# Designing a minibinder against a Myxococcota antibiotic biosynthesis monooxygenase

Target, antibiotic biosynthesis monooxygenase from Myxococcota: MNEEIVWTLDGDIREGKQDELRALLSRASESVESEEAGTLGWEMFLSEDGTKLHALERYADSKAALAHLGGFAKIAKDFMAMVEVTGFAVYGAASEELRAAIADWQPRYHAPFGGFRR

Starting minibinder: SVEDLPPEEQREYRRRSKARIWPMFASIAAALIRVYERDAAKNNPPNRAIGQAAINVLDFLPELKKSP

Co-folded model of the target and the binder:
Amino acid sequence: MNEEIVWTLDGDIREGKQDELRALLSRASESVESEEAGTLGWEMFLSEDGTKLHALERYADSKAALAHLGGFAKIAKDFMAMVEVTGFAVYGAASEELRAAIADWQPRYHAPFGGFRR
Amino acid sequence: SVEDLPPEEQREYRRRSKARIWPMFASIAAALIRVYERDAAKNNPPNRAIGQAAINVLDFLPELKKSP
């Protein structure tokens, strides 16, 4: 039950790319919602000055997170052309396979320590 | 955040996040295949989402390799 994985991704939106990024993320959000039952939340937030993307993503377990990464391949080239990733934080007990898959993103891992989520 | 790192580590972080997209997805494909094979070895039902995800990455690997 407490197998959920949450992660946050922070990035600088490249100059002039906010509108294109919004369109890409809107299409991606529709695809994720319709195709990925294990992706429980996929939310994209914009900083107040419009220059930074803050993603908050919630997965039922490490396998669901891995499956999402496979789907991300479809948009990865376009996404990285619009966003420079500046941070990646993972919350939960990520499996060995998930950790191996995301190692190049240099995630900061955080284990459960208290609290609850409904 | 990357801003909390020493300047050299900030540069390396940004370089890795941009210039290494192909190795990143090769790692993702390897992980997906490992999970799929581990489930098969335990006689667990195949995870269709994992299988489809592996296909997605393998289909896009040649295009991702061209990015850098």
């Amino acid at each position: 039950m407490n197998e959920e994985i949450v992660w946050t991704l922070d990035g600088d939106i490249r100059e002039g790319k906010q509108d294109e990024l919004r369109a890409l993320l809107s299409r991606a959000s529709e695809s994720v919602e319709s195709e990925e039952a294990g992706t429980l939340g996929w939310e994209m937030f914009l900083s107040e000055d419009g220059t930074k993307l803050h993603a908050l993503e919630r997965y039922a377990d490490s396998k669901a997170a891995l499956a999402h990464l496979g789907g991300f391949a479809k948009i990865a080239k376009d996404f990285m052309a619009m966003v420079e990733v500046t941070g990646f934080a993972v919350y939960g007990a990520a499996s060995e396979e998930l950790r191996a898959a995301i190692a190049d993103w240099q995630p900061r891992y955080h284990a459960p320590f208290g609290g609850f989520r409904r | 955040s990357v801003e909390d790192l020493p300047p050299e580590e900030q540069r390396e972080y940004r370089r890795r996040s941009k210039a290494r997209i192909w190795p990143m997805f090769a790692s993702i494909a390897a992980a997906l295949i490992r999970v799929y094979e581990r489930d098969a070895a335990k006689n667990n039902p195949p995870n269709r989402a994992i299988g489809q995800a592996a296909i997605n990455v393998l289909d896009f690997l040649p295009e991702l390799k061209k990015s850098p």

All structures here were modeled, and the effects on binding are predictions that no experiment has tested.

## Binder helix 1 and its target-facing side

The first variant, K18->V + R34->A, ranked about level with the starting design, which remained the current lead. Binder position 18 had no persistent contact with the target as either lysine or valine. Binder R34 had rested against target E97, and alanine gave that up. Elsewhere, the salt bridge between binder E63 and target K77 also disappeared, so neither interaction seemed to contribute much.

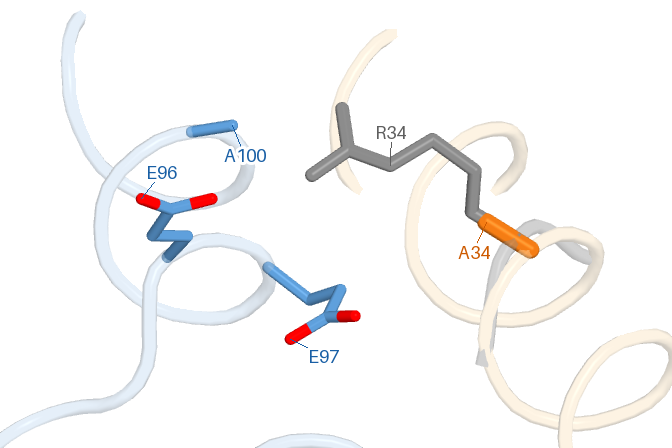
Binder R34->A near target E96, E97 and A100, with the old side chain in gray, the new one in orange and target residues in blue. The close-ups each come from a single predicted structure, whose polar contacts are dashed; only those that persist from model to model count as bonds in the text.

L32->I + D39->H was predicted to destabilize the complex severely. In the current lead, binder L32 made a hydrophobic contact with target L66, and binder D39 formed a salt bridge with target K63. Isoleucine moves the side chain's branch next to the backbone, while histidine removes the negative charge and adds a ring. Either could have spoiled the fit, but the variant could not be placed reliably on the target, so there were no new contacts to judge by.

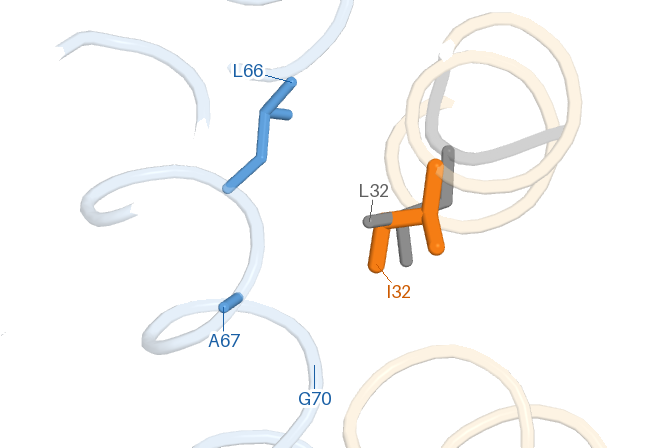
Binder L32->I beside target L66, A67 and G70.

R14->Y + F25->D ranked far worse and gave no trustworthy binding geometry. Binder R14 had only grazed target E84 and T86, whereas binder F25 had sat against target F72, A73 and A76. Replacing an aromatic ring with a short carboxylate on such a nonpolar patch sacrifices packing and puts a charge where water has limited access. That made F25->D the likelier cause, although it was not tested alone.

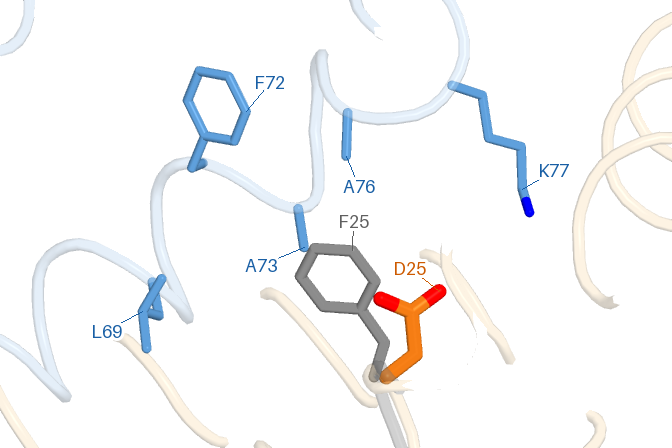
Binder F25->D among target L69, F72, A73, A76 and K77.

## The early turns of helix 1 and the middle of helix 2

R14->P + V57->A underperformed the current lead in silico. Proline lost binder R14's faint contacts with target E84 and T86. Binder V57 had packed against target G70, while the smaller alanine only skimmed G70 and A73. The penalty could have come from that looser fit or from placing proline, which cannot donate a backbone hydrogen bond, within helix 1.

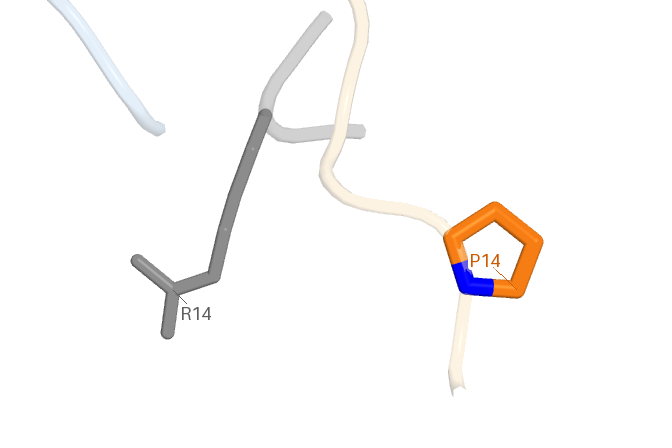
Binder R14->P, with the old binder overlaid on the new pose and no target residue near enough to draw.

With A53->E + N56->R, the design ranked far worse. Binder A53 had lain against target A67, and binder N56 against target K74, but the variant's placement was too uncertain to assign new contacts. Glutamate was plausibly too large and polar for a spot suited to a methyl group, and arginine may have been repelled by target K74. The pair did not separate these explanations.

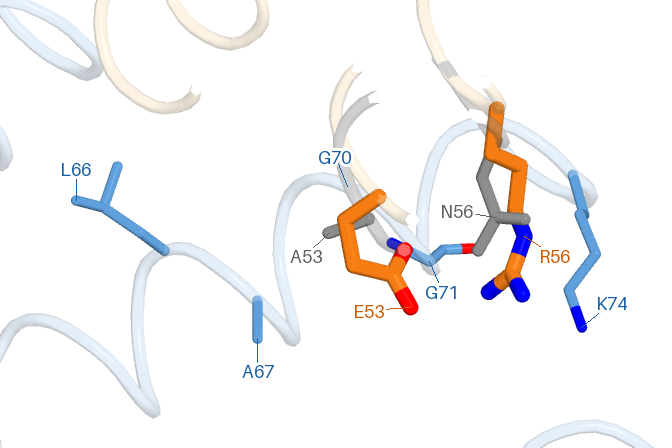
Binder A53->E + N56->R opposite target L66, A67, G70, G71 and K74.

R14->E + R16->G left the ranking essentially unchanged, so the starting design stayed in place. These helix 1 arginines had only brushed the target, R14 at target E84 and T86 and R16 at target Q106, and neither replacement held a lasting contact. Tolerating both a charge reversal and the loss of a side chain suggested that these positions were peripheral. It also argued against the loss of binder R14 itself as the reason for the earlier setbacks.

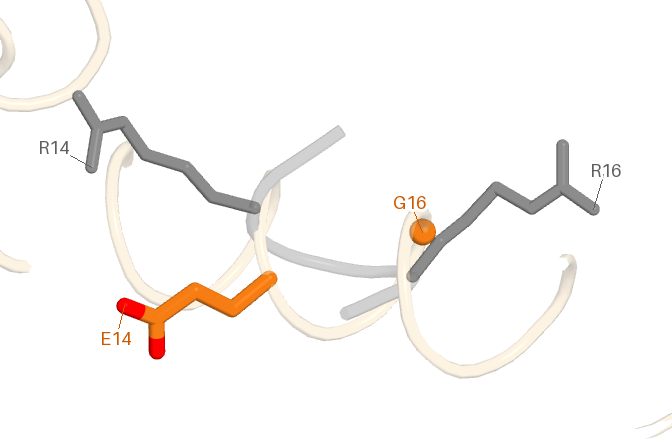
Binder R14->E + R16->G, with the old binder superimposed on the new pose and no target residue within drawing range.

N43->D + A53->G was predicted to stabilize the complex and became the current lead. Binder position 43, in the loop, had no regular target partner before or after. At position 53, glycine traded alanine's packing against target A67 for light contact with A67 and G70. Nearby, binder I50 gained packing against target A67, and binder N47 formed a hydrogen bond to target K63. Meanwhile, binder A31 lost its packing against target E97, and binder E63 its salt bridge with target K77. Removing the methyl group may have let helix 2 settle differently, though the loop mutation could also have contributed.

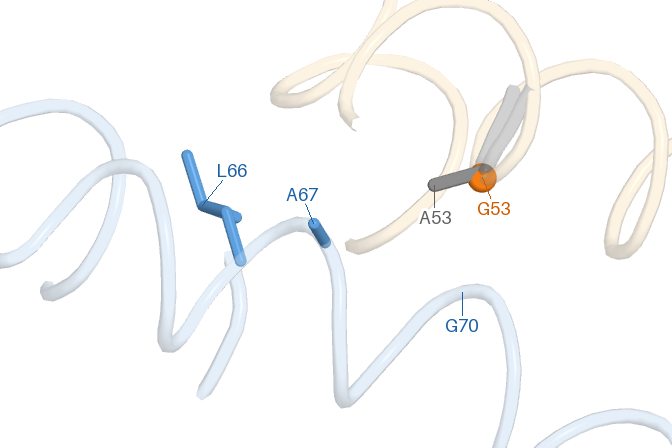
Binder A53->G facing target L66, A67 and G70.

## The surface around target L66, A67 and L69

V35->A + E63->L ranked far worse than the new lead. Binder V35, on helix 1, had packed against target L66 and E97, which alanine scarcely reached. Binder E63, on helix 2, had been only marginally in touch with target K77, and leucine found no steady partner. Since earlier variants had lost that residue's salt bridge without a penalty, the reduced packing at position 35 looked like the stronger explanation, though an effect of the leucine could not be excluded.

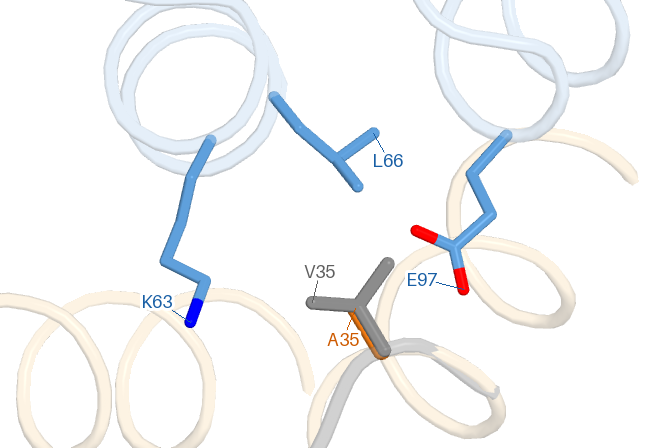
Binder V35->A with target K63, L66 and E97.

N47->T + G53->A performed on a par with the current lead in silico and was not carried forward. Threonine preserved the hydrogen bond from binder position 47 to target K63, and the restored alanine packed against target A67 again. Binder I21 gained contact with target A76, and binder R38 no longer sat close to the like charge of target K63. These changes brought no net gain, but they suggested that position 53 could accommodate either small residue, at least with threonine at 47.

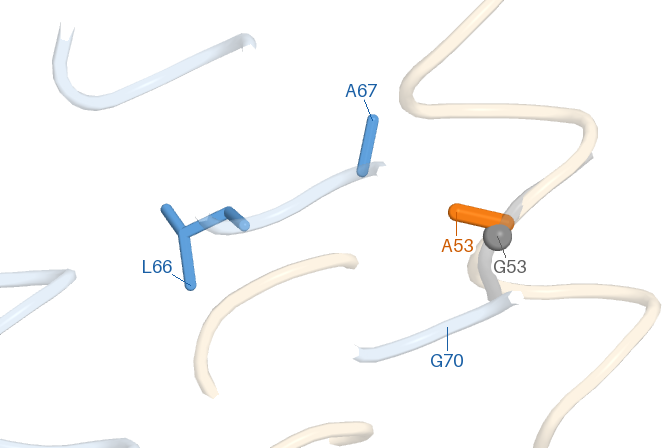
Binder G53->A next to target L66, A67 and G70.

A large destabilization was predicted for V2->I + I28->M. Binder position 2 had no stable target contact in either the current lead or the variant. At position 28 on helix 1, methionine met target L69 and A101 just as isoleucine had, while binder F60 shifted from target K74 to K77. The contacts did not explain so large a drop. One possibility was that flexible methionine filled the site less snugly than compact, branched isoleucine.

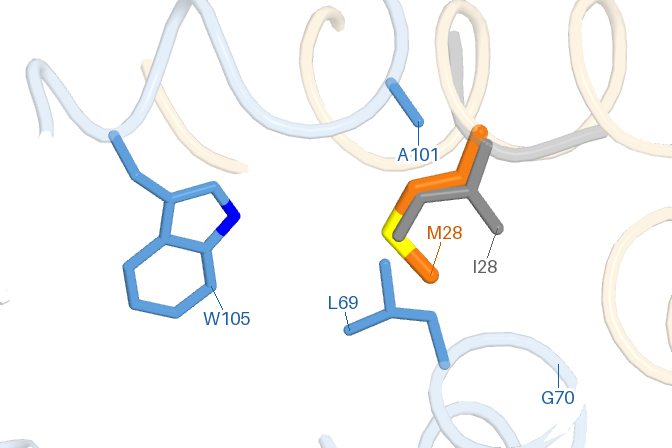
Binder I28->M amid target L69, G70, A101 and W105.

L32->I + I50->M underperformed by a wide margin in silico. Binder position 32 still reached target L66. On helix 2, binder I50 had spanned target K63, L66 and A67, and methionine kept K63 and L66 but lost A67. Both mutations preserved hydrophobicity, so shape appeared to matter around target L66. L32->I had now featured in two steep declines, which cast suspicion on it without isolating its effect.

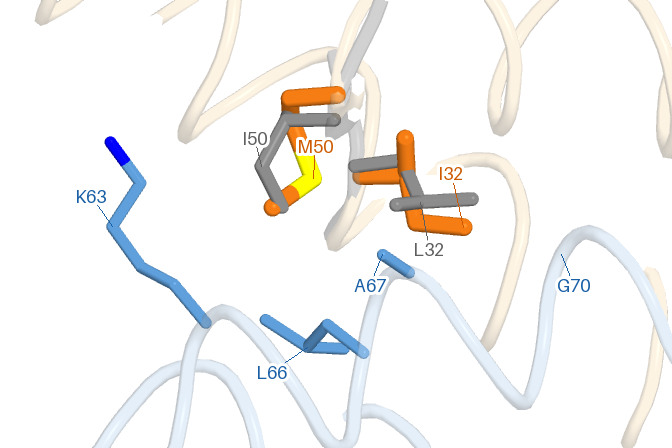
Binder L32->I + I50->M around target K63, L66, A67 and G70.

The single mutation A49->F ranked worse. Binder A49, on helix 2, had made only glancing contact with target A67, and the phenylalanine reached target A37 instead. At the same time, binder N47 lost its hydrogen bond to target K63, and binder I50 its packing against target A67. The bulky ring probably gained its new contact by displacing more useful neighbors.

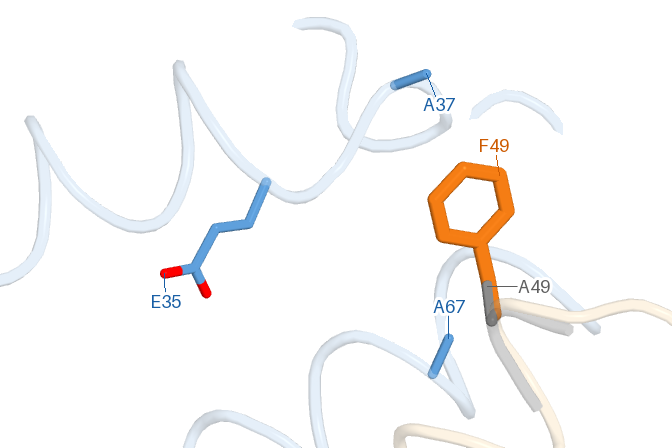
Binder A49->F with target E35, A37 and A67.

## The polar contacts at target K63 and D104

P23->R + N47->T outperformed the current lead in silico and replaced it. Binder position 23 only grazed target D104 as either residue, and T47 retained the hydrogen bond to target K63. Elsewhere, binder R20 gained a hydrogen bond to the backbone of target D104, and binder P46 came to rest against target K63. Binder F60 moved from target K74 to A76, and the close approach of binder R38 to target K63 disappeared. Removing a proline may have made helix 1 more regular. N47->T had previously appeared only in a neutral pair, however, so neither mutation could take sole credit.

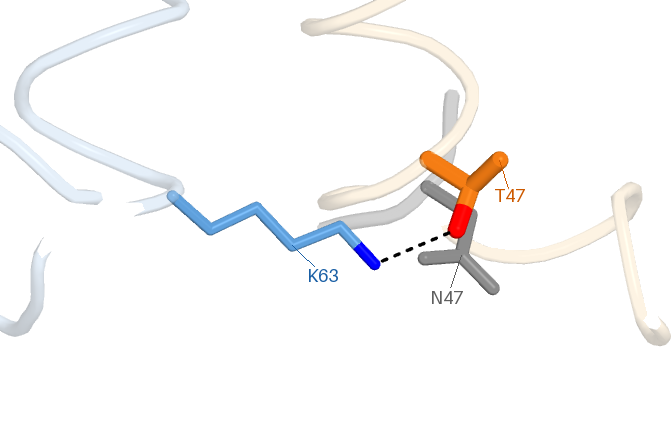
Binder N47->T beside target K63.

D39->N + P46->L was predicted to destabilize the complex relative to this lead. At binder position 39, the salt bridge with target K63 became a hydrogen bond from a neutral amide. Leucine at 46 packed against the same lysine, as proline had, but binder T47 lost its hydrogen bond to it. Proline often suits the first turn of a helix, so replacing it may have disturbed the start of helix 2, although the asparagine could have shared the blame.

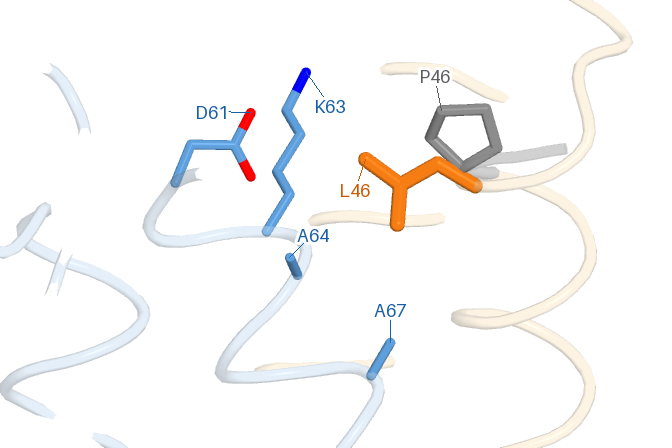
Binder P46->L near target D61, K63, A64 and A67.

D39->S alone made no appreciable difference to the ranking, and the current lead kept its aspartate. Serine hardly reached target K63, so the salt bridge appeared dispensable in this design. Loss of the charge was therefore an unlikely explanation on its own for the histidine and asparagine variants. Their partner mutations, or the particular shapes of those side chains, were more plausible causes.

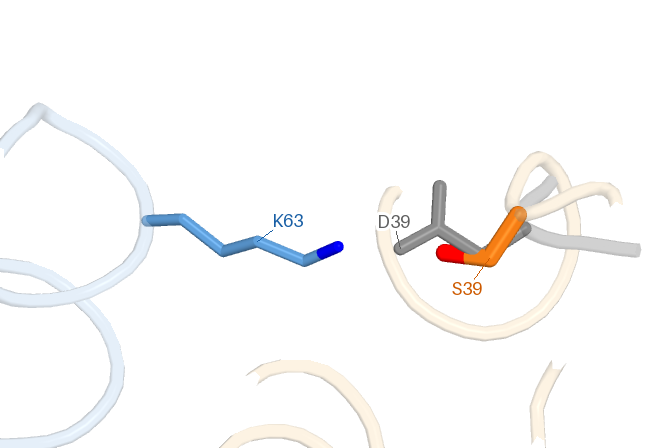
Binder D39->S opposite target K63.

## The C-terminal part of helix 2

P62->V ranked better and became the current lead. Neither proline nor valine at this binder position made sustained contact with the target, so the benefit was presumably indirect. Binder F25 and I28 both gained packing against target W105, and binder S27 formed a hydrogen bond to target D104. In exchange, binder R20 lost its hydrogen bond to the backbone of target D104, and binder V57 and F60 lost their packing against target G70 and A73, respectively. Replacing a helical proline may have adjusted how the two helices sat, bringing helix 1 against the target's tryptophan.

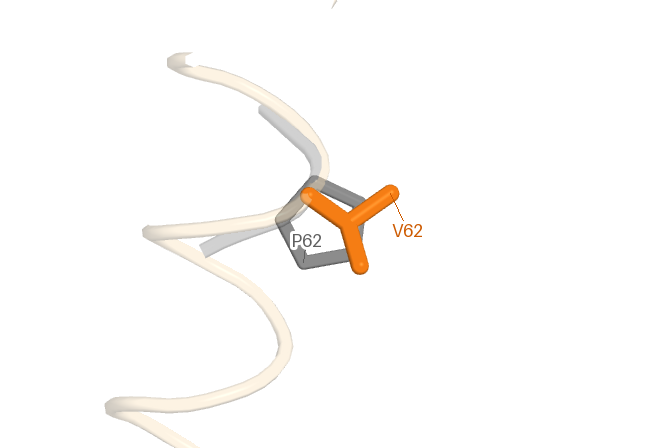
Binder P62->V, with no target residue close enough to be shown.

## The whole interface

The P62->V variant was the best design overall, carrying P23->R + N43->D + N47->T + A53->G + P62->V. It ranked far better than the starting design, and its interface was predicted with confidence.

Final minibinder: SVEDLPPEEQREYRRRSKARIWRMFASIAAALIRVYERDAAKDNPPTRAIGQGAINVLDFLVELKKSP

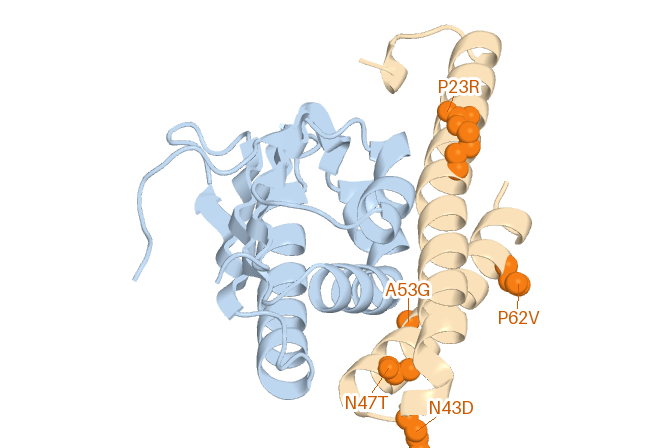
The final complex, with the target in pale blue, the binder in pale orange and side chains that differ from the start as orange spheres.

The predictions favored a binder with a well-fitted hydrophobic stripe along helix 1. Aromatic F25 lay against target F72, A73, A76, M80 and W105, and branched I28 against target L69, A101 and W105. Binder I21, M24 and A31 flanked them, while L32 met target L66 and V35 met target E97. On helix 2, binder I50 covered target K63, L66 and A67, V57 met target A73, and F60 met target A76 and K77. Small residues were preferred near target A67, with alanine at binder position 49 and glycine or alanine at 53.

Around this core, the favored design used short polar side chains for hydrogen bonds: binder S27 to target D104, T47 to target K63 and N56 to the backbone of target G70. The salt bridges from binder D39 and E63 appeared expendable, while the one from binder R38 to target E97 was never tested by mutation. The models also favored replacing the helical prolines at binder positions 23 and 62, though only the latter was isolated, and keeping P46 at the start of helix 2.

The predictions argued against bulk at binder position 49. With the caution that paired mutations require, they also disfavored a carboxylate at 25 or 53, a new proline in helix 1, trimming V35 or V57 to alanine, and even conservative-looking hydrophobic swaps at 28, 32 and 50.